# Redesigning a nanobody against a PIN domain protein

Our target was a PIN domain-containing protein from Alphaproteobacteria.

Target sequence: MRCGVATSRPFFDTNVLVYLIASESARAQRSAAIMAAGGCVSVQVLNEFVSVTRRKQSLDWDAVEAWLDLFRSDLTVVPMTSETQARATAIARRRQINIYDATILAAAEQAGCDVVFTEDLQHGQVIGGLTIRNPFLDP

Starting nanobody, numbered sequentially along the chain: QVQLVETGGGLVQPGGSLRLSCTASGFTVEDYDMTWYRQAPGKQRELVAVIFAVLNRTNYTDSVRGRFTISRDNTKNMVYLQMNSLKPEDTAVYYCNVMGNDSWGQGTQVTVSS

The predicted pose of the binder on its target:
């Protein structure tokens, strides 16, 4: 098992995936680099990818499905359960963050991740066992 | 000027092979996700194959997986579609494009018939 055996288990927020198809090549290369050894996403992240790429990049459904197939092949897709949702609500309330960011954290905890790559939370913050990193701030 | 020109189509018997070529000018194919689509008469255009630039990976629609291979030659700025074990249902006009672009060339006709 190659993707599940690493010294770090990262979780990727939606923009990490979206930048793979964006015209800004530096961000795409950075996304590819942090994903190279595998990692995790949630069903919510994949649904958000569909929404963003259909609306903002106007990708046709065939193109979106081609990306989703690749993501499901290369990444661990964390299922979303009522337990995941309950944990997300608890995090959102305690940390006073929106439910979608809290769901990212809950899914990452469920998957046993140690790092969450996102632009939407404070870089360097530690929440439970998760280190938050914005991979696009590093020179 | 950005242009994509498809060549290599033709008439072939079932079980035969063809190689389609896509010559790109005005941009570098290595930097973009490149696709082949096809459109049969009376049907919607559908994605057949993609080669992802930054990930350097490929994907295919289920009906062609294992039979078709997309590739590129960055020194010639070209994209290819190798089509093996052709079936009558592969009959269509084939188009090369940059993923997400909605401007289409003339395409190249592939006809598979006994």
């Amino acid at each position: 098992m190659r993707c599940g055996v690493a010294t770090s288990r990262p979780f990727f927020d939606t923009n990490v995936l979206v930048y793979l198809i964006a015209s800004e090549s530096a961000r795409a290369q950075r996304s590819a680099a942090i994903m190279a050894a595998g990692g995790c996403v949630s069903v919510q992240v994949l649904n958000e990818f569909v929404s963003v790429t259909r609306r903002k990049q106007s990708l046709d459904w065939d193109a979106v499905e081609a990306w989703l197939d690749l993501f499901r092949s290369d990444l661990t897709v964390v299922p979303m359960t009522s337990e995941t949702q309950a944990r997300a609500t608890a995090i959102a309330r305690r940390r006073q963050i929106n439910i979608y960011d809290a769901t990212i954290l809950a899914a990452a905890e469920q998957a046993g991740c140690d790092v969450v790559f996102t632009e939407d939370l404070q870089h360097g913050q530690v929440i439970g066992g998760l280190t938050i990193r914005n991979p696009f701030l590093d020179p | 000027q950005v242009q994509l020109v498809e060549t290599g189509g033709g008439l072939v018997q079932p079980g035969g092979s063809l190689r389609l070529s896509c010559t790109a000018s005005g941009f570098t194919v290595e930097d973009y996700d490149m696709t082949w689509y096809r459109q049969a008469p009376g049907k919607q255009r559908e994605l057949v194959a993609v080669i992802f630039a930054v990930l350097n990976r490929t994907n295919y629609t289920d009906s062609v997986r294992g039979r078709f291979t997309i590739s590129r030659d960055n020194t010639k700025n070209m994209v290819y579609l190798q089509m093996n074990s052709l079936k009558p249902e592969d009959t269509a006009v084939y188009y090369c494009n940059v993923m997400g672009n909605d401007s289409w060339g003339q395409g190249t006709q592939v006809t598979v018939s006994s």

Every structure here was computed, so please take each effect on binding as a prediction, not a measurement.

## V54I and N59M

Our first mutant, V54I with N59M, appeared detrimental to predicted binding. In the binder's CDR2, I54 kept valine's contacts with target A28 and Q29 but lost A32. M59 lay against target D69, giving up asparagine's hydrogen bond to the backbone of A66 with nothing polar in its place. Either loss could have mattered, and the starting design remained the incumbent.

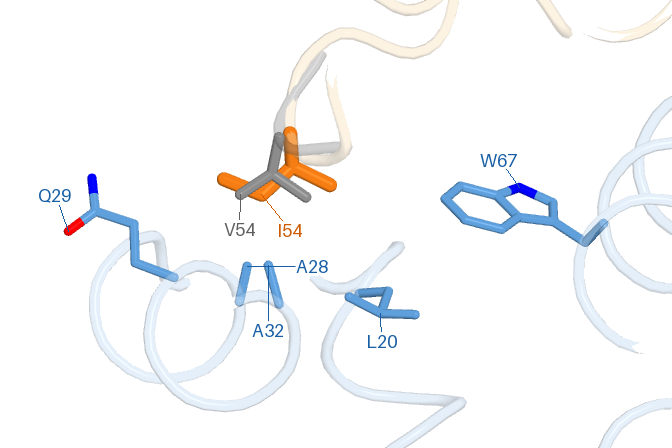
V54I, with the old side chain gray, the new one orange, and target L20, A28, Q29, A32 and W67 blue. Dashes in these pictures mark polar contacts in a single prediction; the text goes by what most predictions agree on, which may be fewer bonds.

## F52V and R57Y

On this prediction, F52V with R57Y would make binding far weaker. In CDR2, F52 had rested against target A66, W67 and L70, while R57 touched L70 and formed a salt bridge with D74. The mutant lacked both that ring and that charge, and it could not be placed reliably on the target.

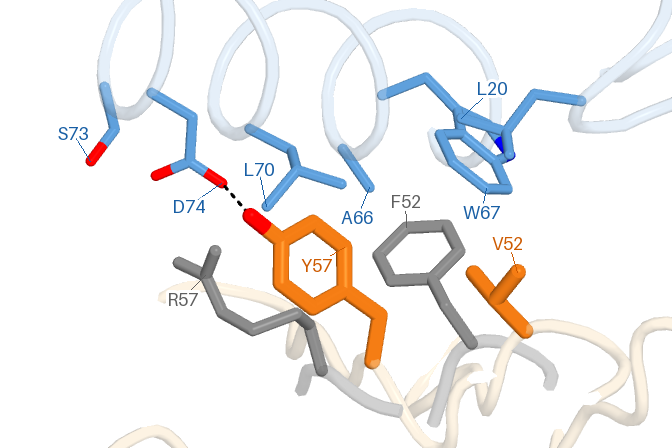
F52V and R57Y beside target A66, W67, L70 and D74.

## D31L and R57K

The binder with D31L and R57K was predicted to outbind the incumbent. In CDR1, D31 had made no lasting contact, whereas L31 lay against target E24, their backbones joined by a hydrogen bond. Removing a negative charge near a glutamate may have helped. K57 preserved arginine's contacts with target L70 and D74. We cannot divide the credit, but both changes were carried forward.

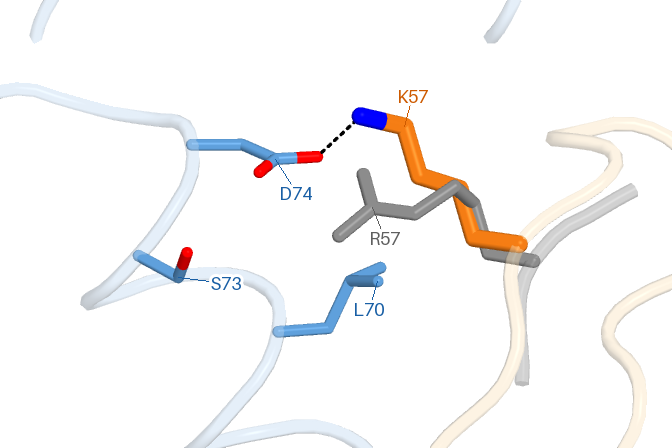
R57K beside target L70, S73 and D74.

## F52V and M99F

F52V with M99F appeared highly detrimental to modelled binding. M99, in CDR3, had nestled against target A63 and W67, so both changes disturbed residues touching that tryptophan. With no dependable pose for the mutant, we cannot say whether the rigid ring at 99 added to any harm from shrinking 52.

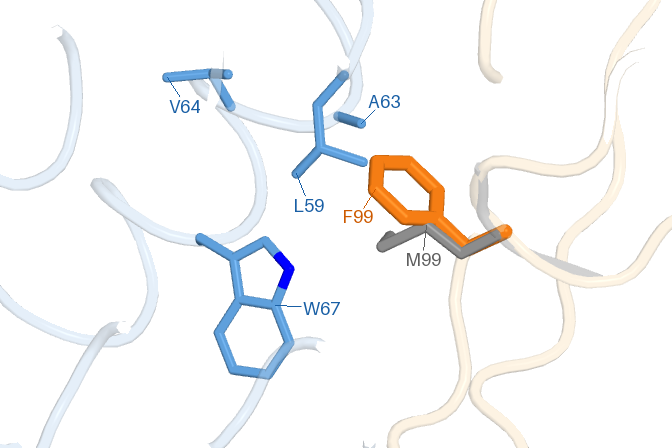
M99F, laid onto the earlier design's pose, near target L59, A63, V64 and W67.

## F52M

On this prediction, F52M alone would make binding much weaker. The binder no longer settled convincingly on the target. Methionine is hydrophobic too, so I would infer that target A66, W67 and L70 needed something more specific, perhaps phenylalanine's broad, flat face.

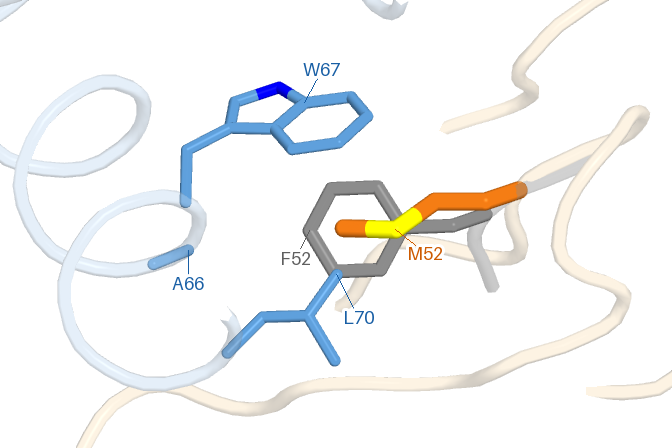
F52M beside target A66, W67 and L70.

## L31D and M99P

The binder with L31D and M99P was predicted to fall far short of the incumbent. Restoring aspartate at 31 removed the contacts with target E24. P99 only grazed target L59 and A63, and no longer reached W67 as the longer methionine had. Elsewhere, the binder's V54 slipped off target A32, so the damage seemed spread across the CDRs.

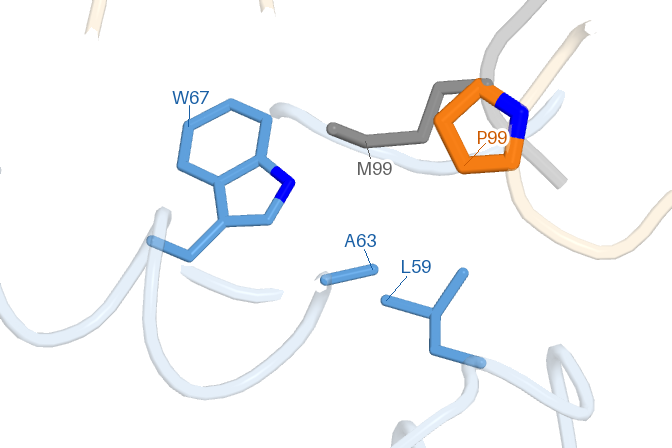
M99P beside target L59, A63 and W67.

## Y32E and N59S

Y32E with N59S appeared detrimental in the model. The binder's Y32, in CDR1, had leaned against target E24; glutamate made no stable contact, possibly because like charges repel. The shorter S59 lost the hydrogen bond to target A66 and merely brushed A66 and D69.

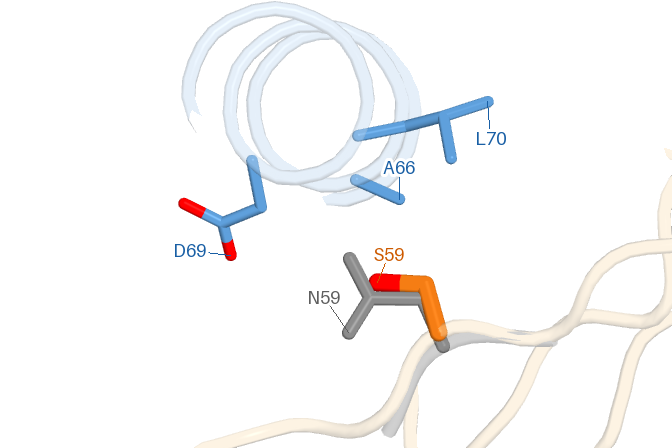
N59S beside target A66, D69 and L70.

## L55S and N59Q

On this prediction, L55S with N59Q would weaken binding greatly. L55, in CDR2, had sat against a hydrophobic cluster of target L20, A32, W67 and L70, which a small polar serine would be expected to cover poorly. But glutamine also lengthened the hydrogen-bonding side chain at 59, and without a trustworthy pose we cannot separate the effects.

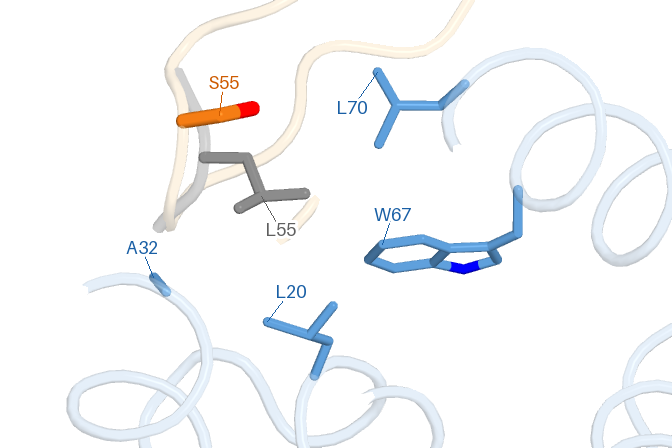
L55S, laid onto the earlier design's pose, near target L20, A32, W67 and L70.

## F52L

The binder with F52L was predicted to underperform the incumbent by a wide margin. No reliable binding arrangement emerged. Leucine is often a conservative replacement for phenylalanine, but its branched tip apparently could not stand in for the ring against target A66, W67 and L70.

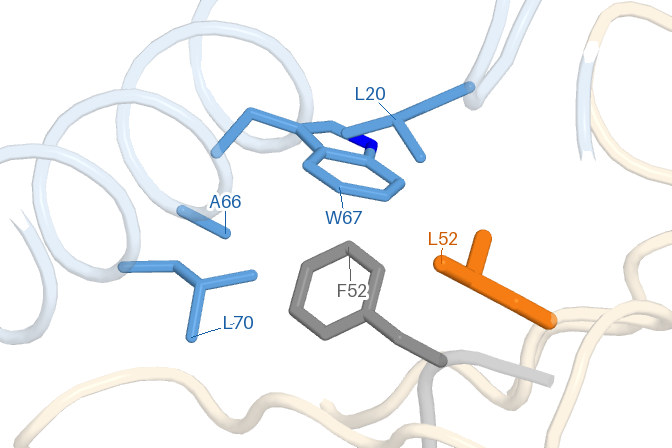
F52L beside target L20, A66, W67 and L70.

## F52I

F52I appeared detrimental to computed binding. This time we had a pose to inspect: I52 still touched target W67 but had lost A66 and L70, and the binder's L55 came away from W67. The ring may therefore have supported its neighbor as well. The contacts do not explain why isoleucine suffered less than leucine.

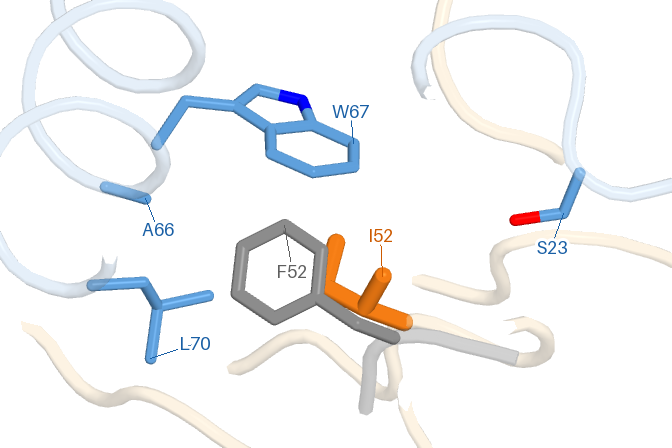
F52I beside target S23, A66, W67 and L70.

## V54P

On this prediction, V54P would make binding far weaker. Valine had lain against target A28, Q29 and A32, but the mutant's placement was uncertain. Proline restricts the backbone and removes an amide hydrogen, so it may have distorted the loop that also carries F52 and L55.

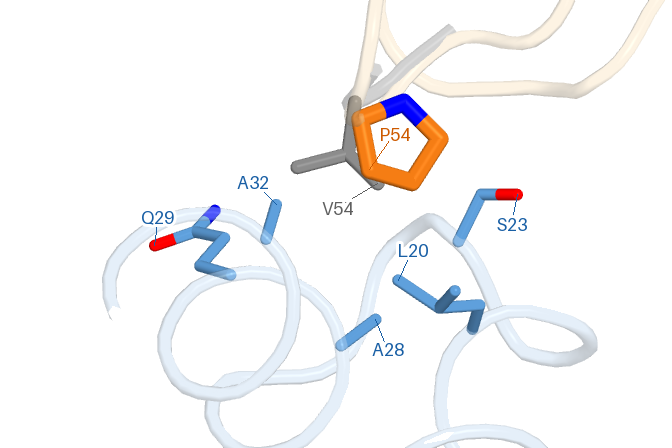
V54P beside target L20, S23, A28, Q29 and A32.

## L31F

The binder with L31F roughly matched the incumbent in predicted binding. F31 lay against target E24 and made the same backbone hydrogen bond as leucine. The extra bulk seemed to buy nothing, and we kept L31.

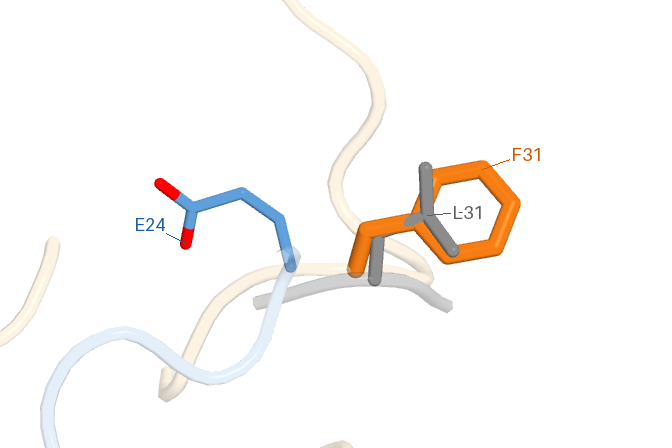
L31F beside target E24.

## F52A

F52A appeared severely detrimental to predicted binding. The model found no convincing pose. Trimming the ring to a methyl group presumably left target A66, W67 and L70 largely uncovered.

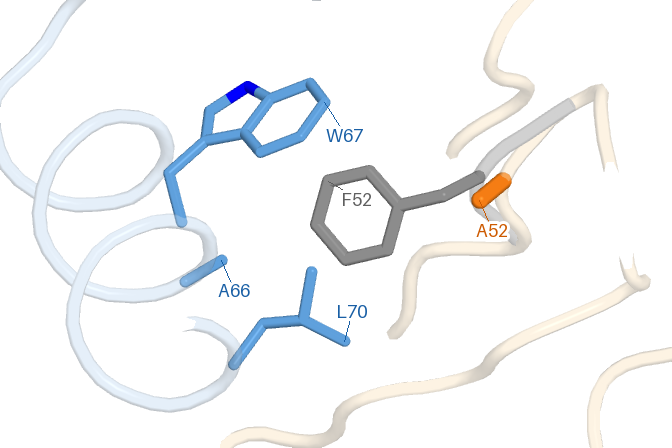
F52A, laid onto the earlier design's pose, near target A66, W67 and L70.

## F52I and V54A

On this prediction, F52I with V54A would make binding much weaker. Unlike F52I alone, this mutant could not be positioned with confidence. Perhaps, once the ring was gone, the loop could not also spare valine's contacts with target A28, Q29 and A32.

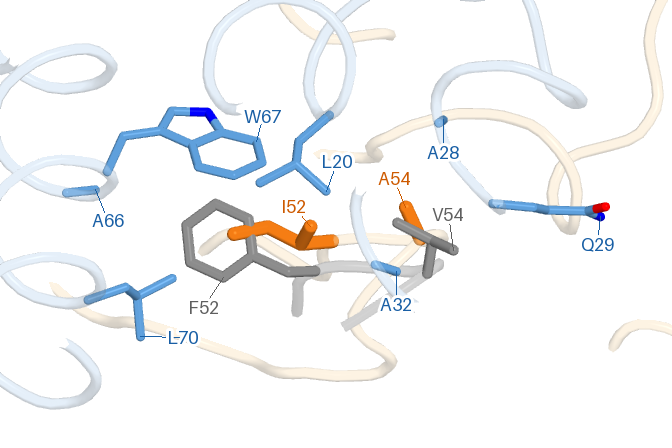
F52I and V54A near target A28, Q29, A32, A66, W67 and L70.

## F52M and G100I

The binder with F52M and G100I was predicted to trail the incumbent badly. G100, in CDR3, had only skimmed target L59. Adding a hydrophobic side chain there did not restore a reliable pose, and since F52M had fared similarly alone, we learned little about position 100.

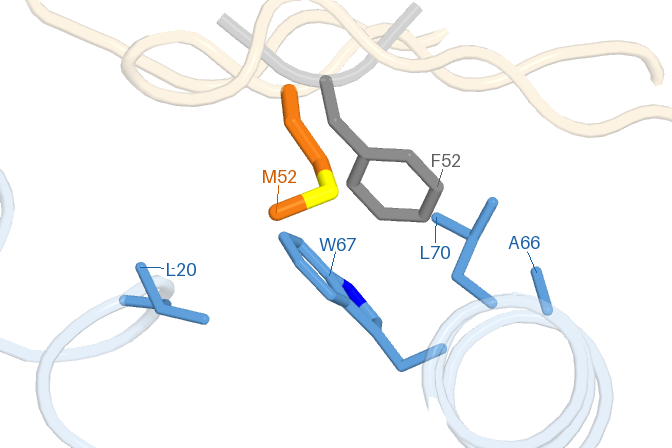
F52M beside target L20, A66, W67 and L70.

## N59R

N59R appeared beneficial to predicted binding. Arginine gave up the hydrogen bond to target A66, but lay along D69 and L70, formed salt bridges with D69 and D74, and hydrogen-bonded to S73. Its length and positive charge probably suited this acidic stretch of helix, offering what methionine, serine and glutamine could not. This mutant became the incumbent.

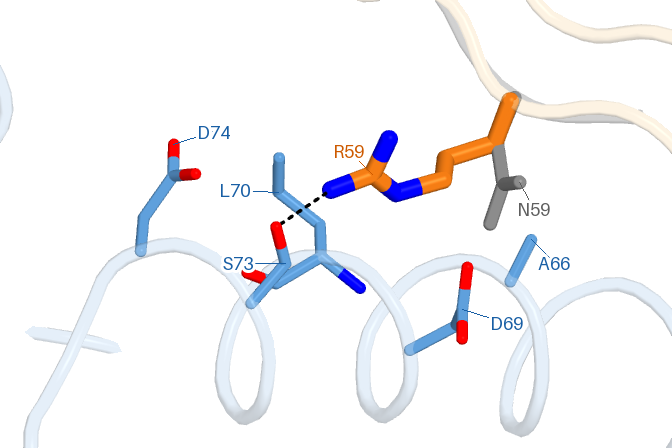
N59R beside target A66, D69, L70, S73 and D74.

## D33N and V54A

On this prediction, D33N with V54A would make binding stronger. In CDR1, D33 had only glancing contact with target L20, I21, S23 and W67. N33 hydrogen-bonded to the backbones of L20 and I21 and gained a backbone hydrogen bond with S23. Asparagine can donate to backbone carbonyls, which charged aspartate cannot.

Meanwhile, A54 touched only target A28, and the binder's L55 lost W67. The new hydrogen bonds plausibly outweighed those losses, though neither change was tested alone. Both were kept.

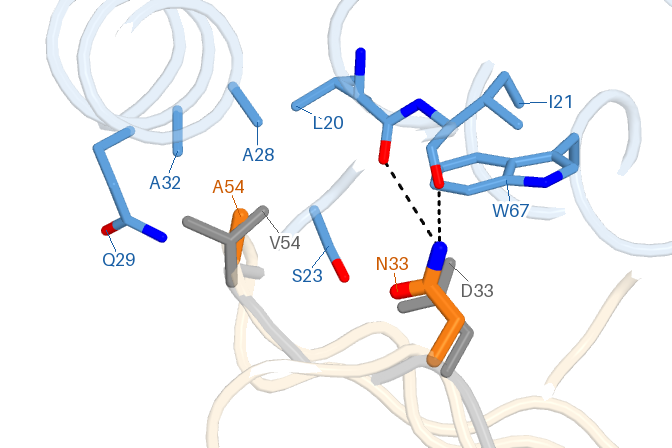
D33N and V54A near target L20, I21, S23, A28, Q29, A32 and W67.

## What the target wants

That last mutant was the best overall. It carried D31L, D33N, V54A, R57K and N59R, had a confidently modelled interface, and was predicted to bind far better than the start.

Final sequence: QVQLVETGGGLVQPGGSLRLSCTASGFTVELYNMTWYRQAPGKQRELVAVIFAALNKTRYTDSVRGRFTISRDNTKNMVYLQMNSLKPEDTAVYYCNVMGNDSWGQGTQVTVSS

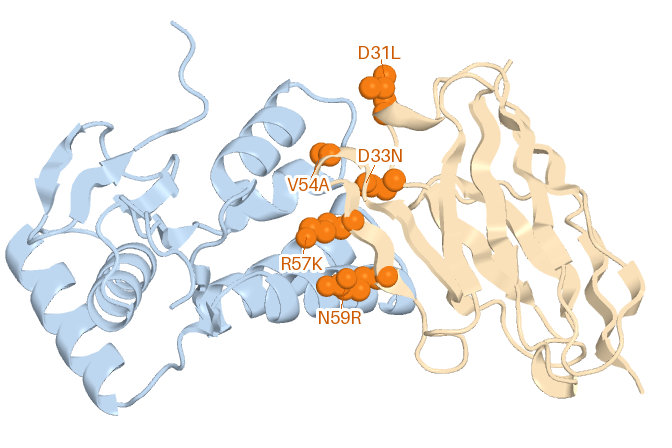
The final complex, with the target pale blue, the binder pale orange, and side chains that differ from the start as orange spheres.

So what should you take away? The predictions favored a hydrophobic core, with the binder's F52 against target A66, W67 and L70, L55 against L20 and A32, and M99 against L59, A63 and W67. The evidence was firmest for F52, where every replacement lost ground, although no other aromatic was tried. L55 and M99 were altered only alongside other changes.

Around that core, they favored positive side chains at binder positions 57 and 59, facing target D74 and D69. In CDR1, they favored leucine or phenylalanine at 31 and tyrosine at 32 against target E24, with asparagine at 33 bonding to the target's backbone. The framework residues Y37 and L47 hydrogen-bonded to target D60 and D62, but were never varied.

Finally, the predictions argued against aliphatic side chains at 52, against proline at 54, where valine or alanine could serve, and, more tentatively, against acidic residues at 31 to 33.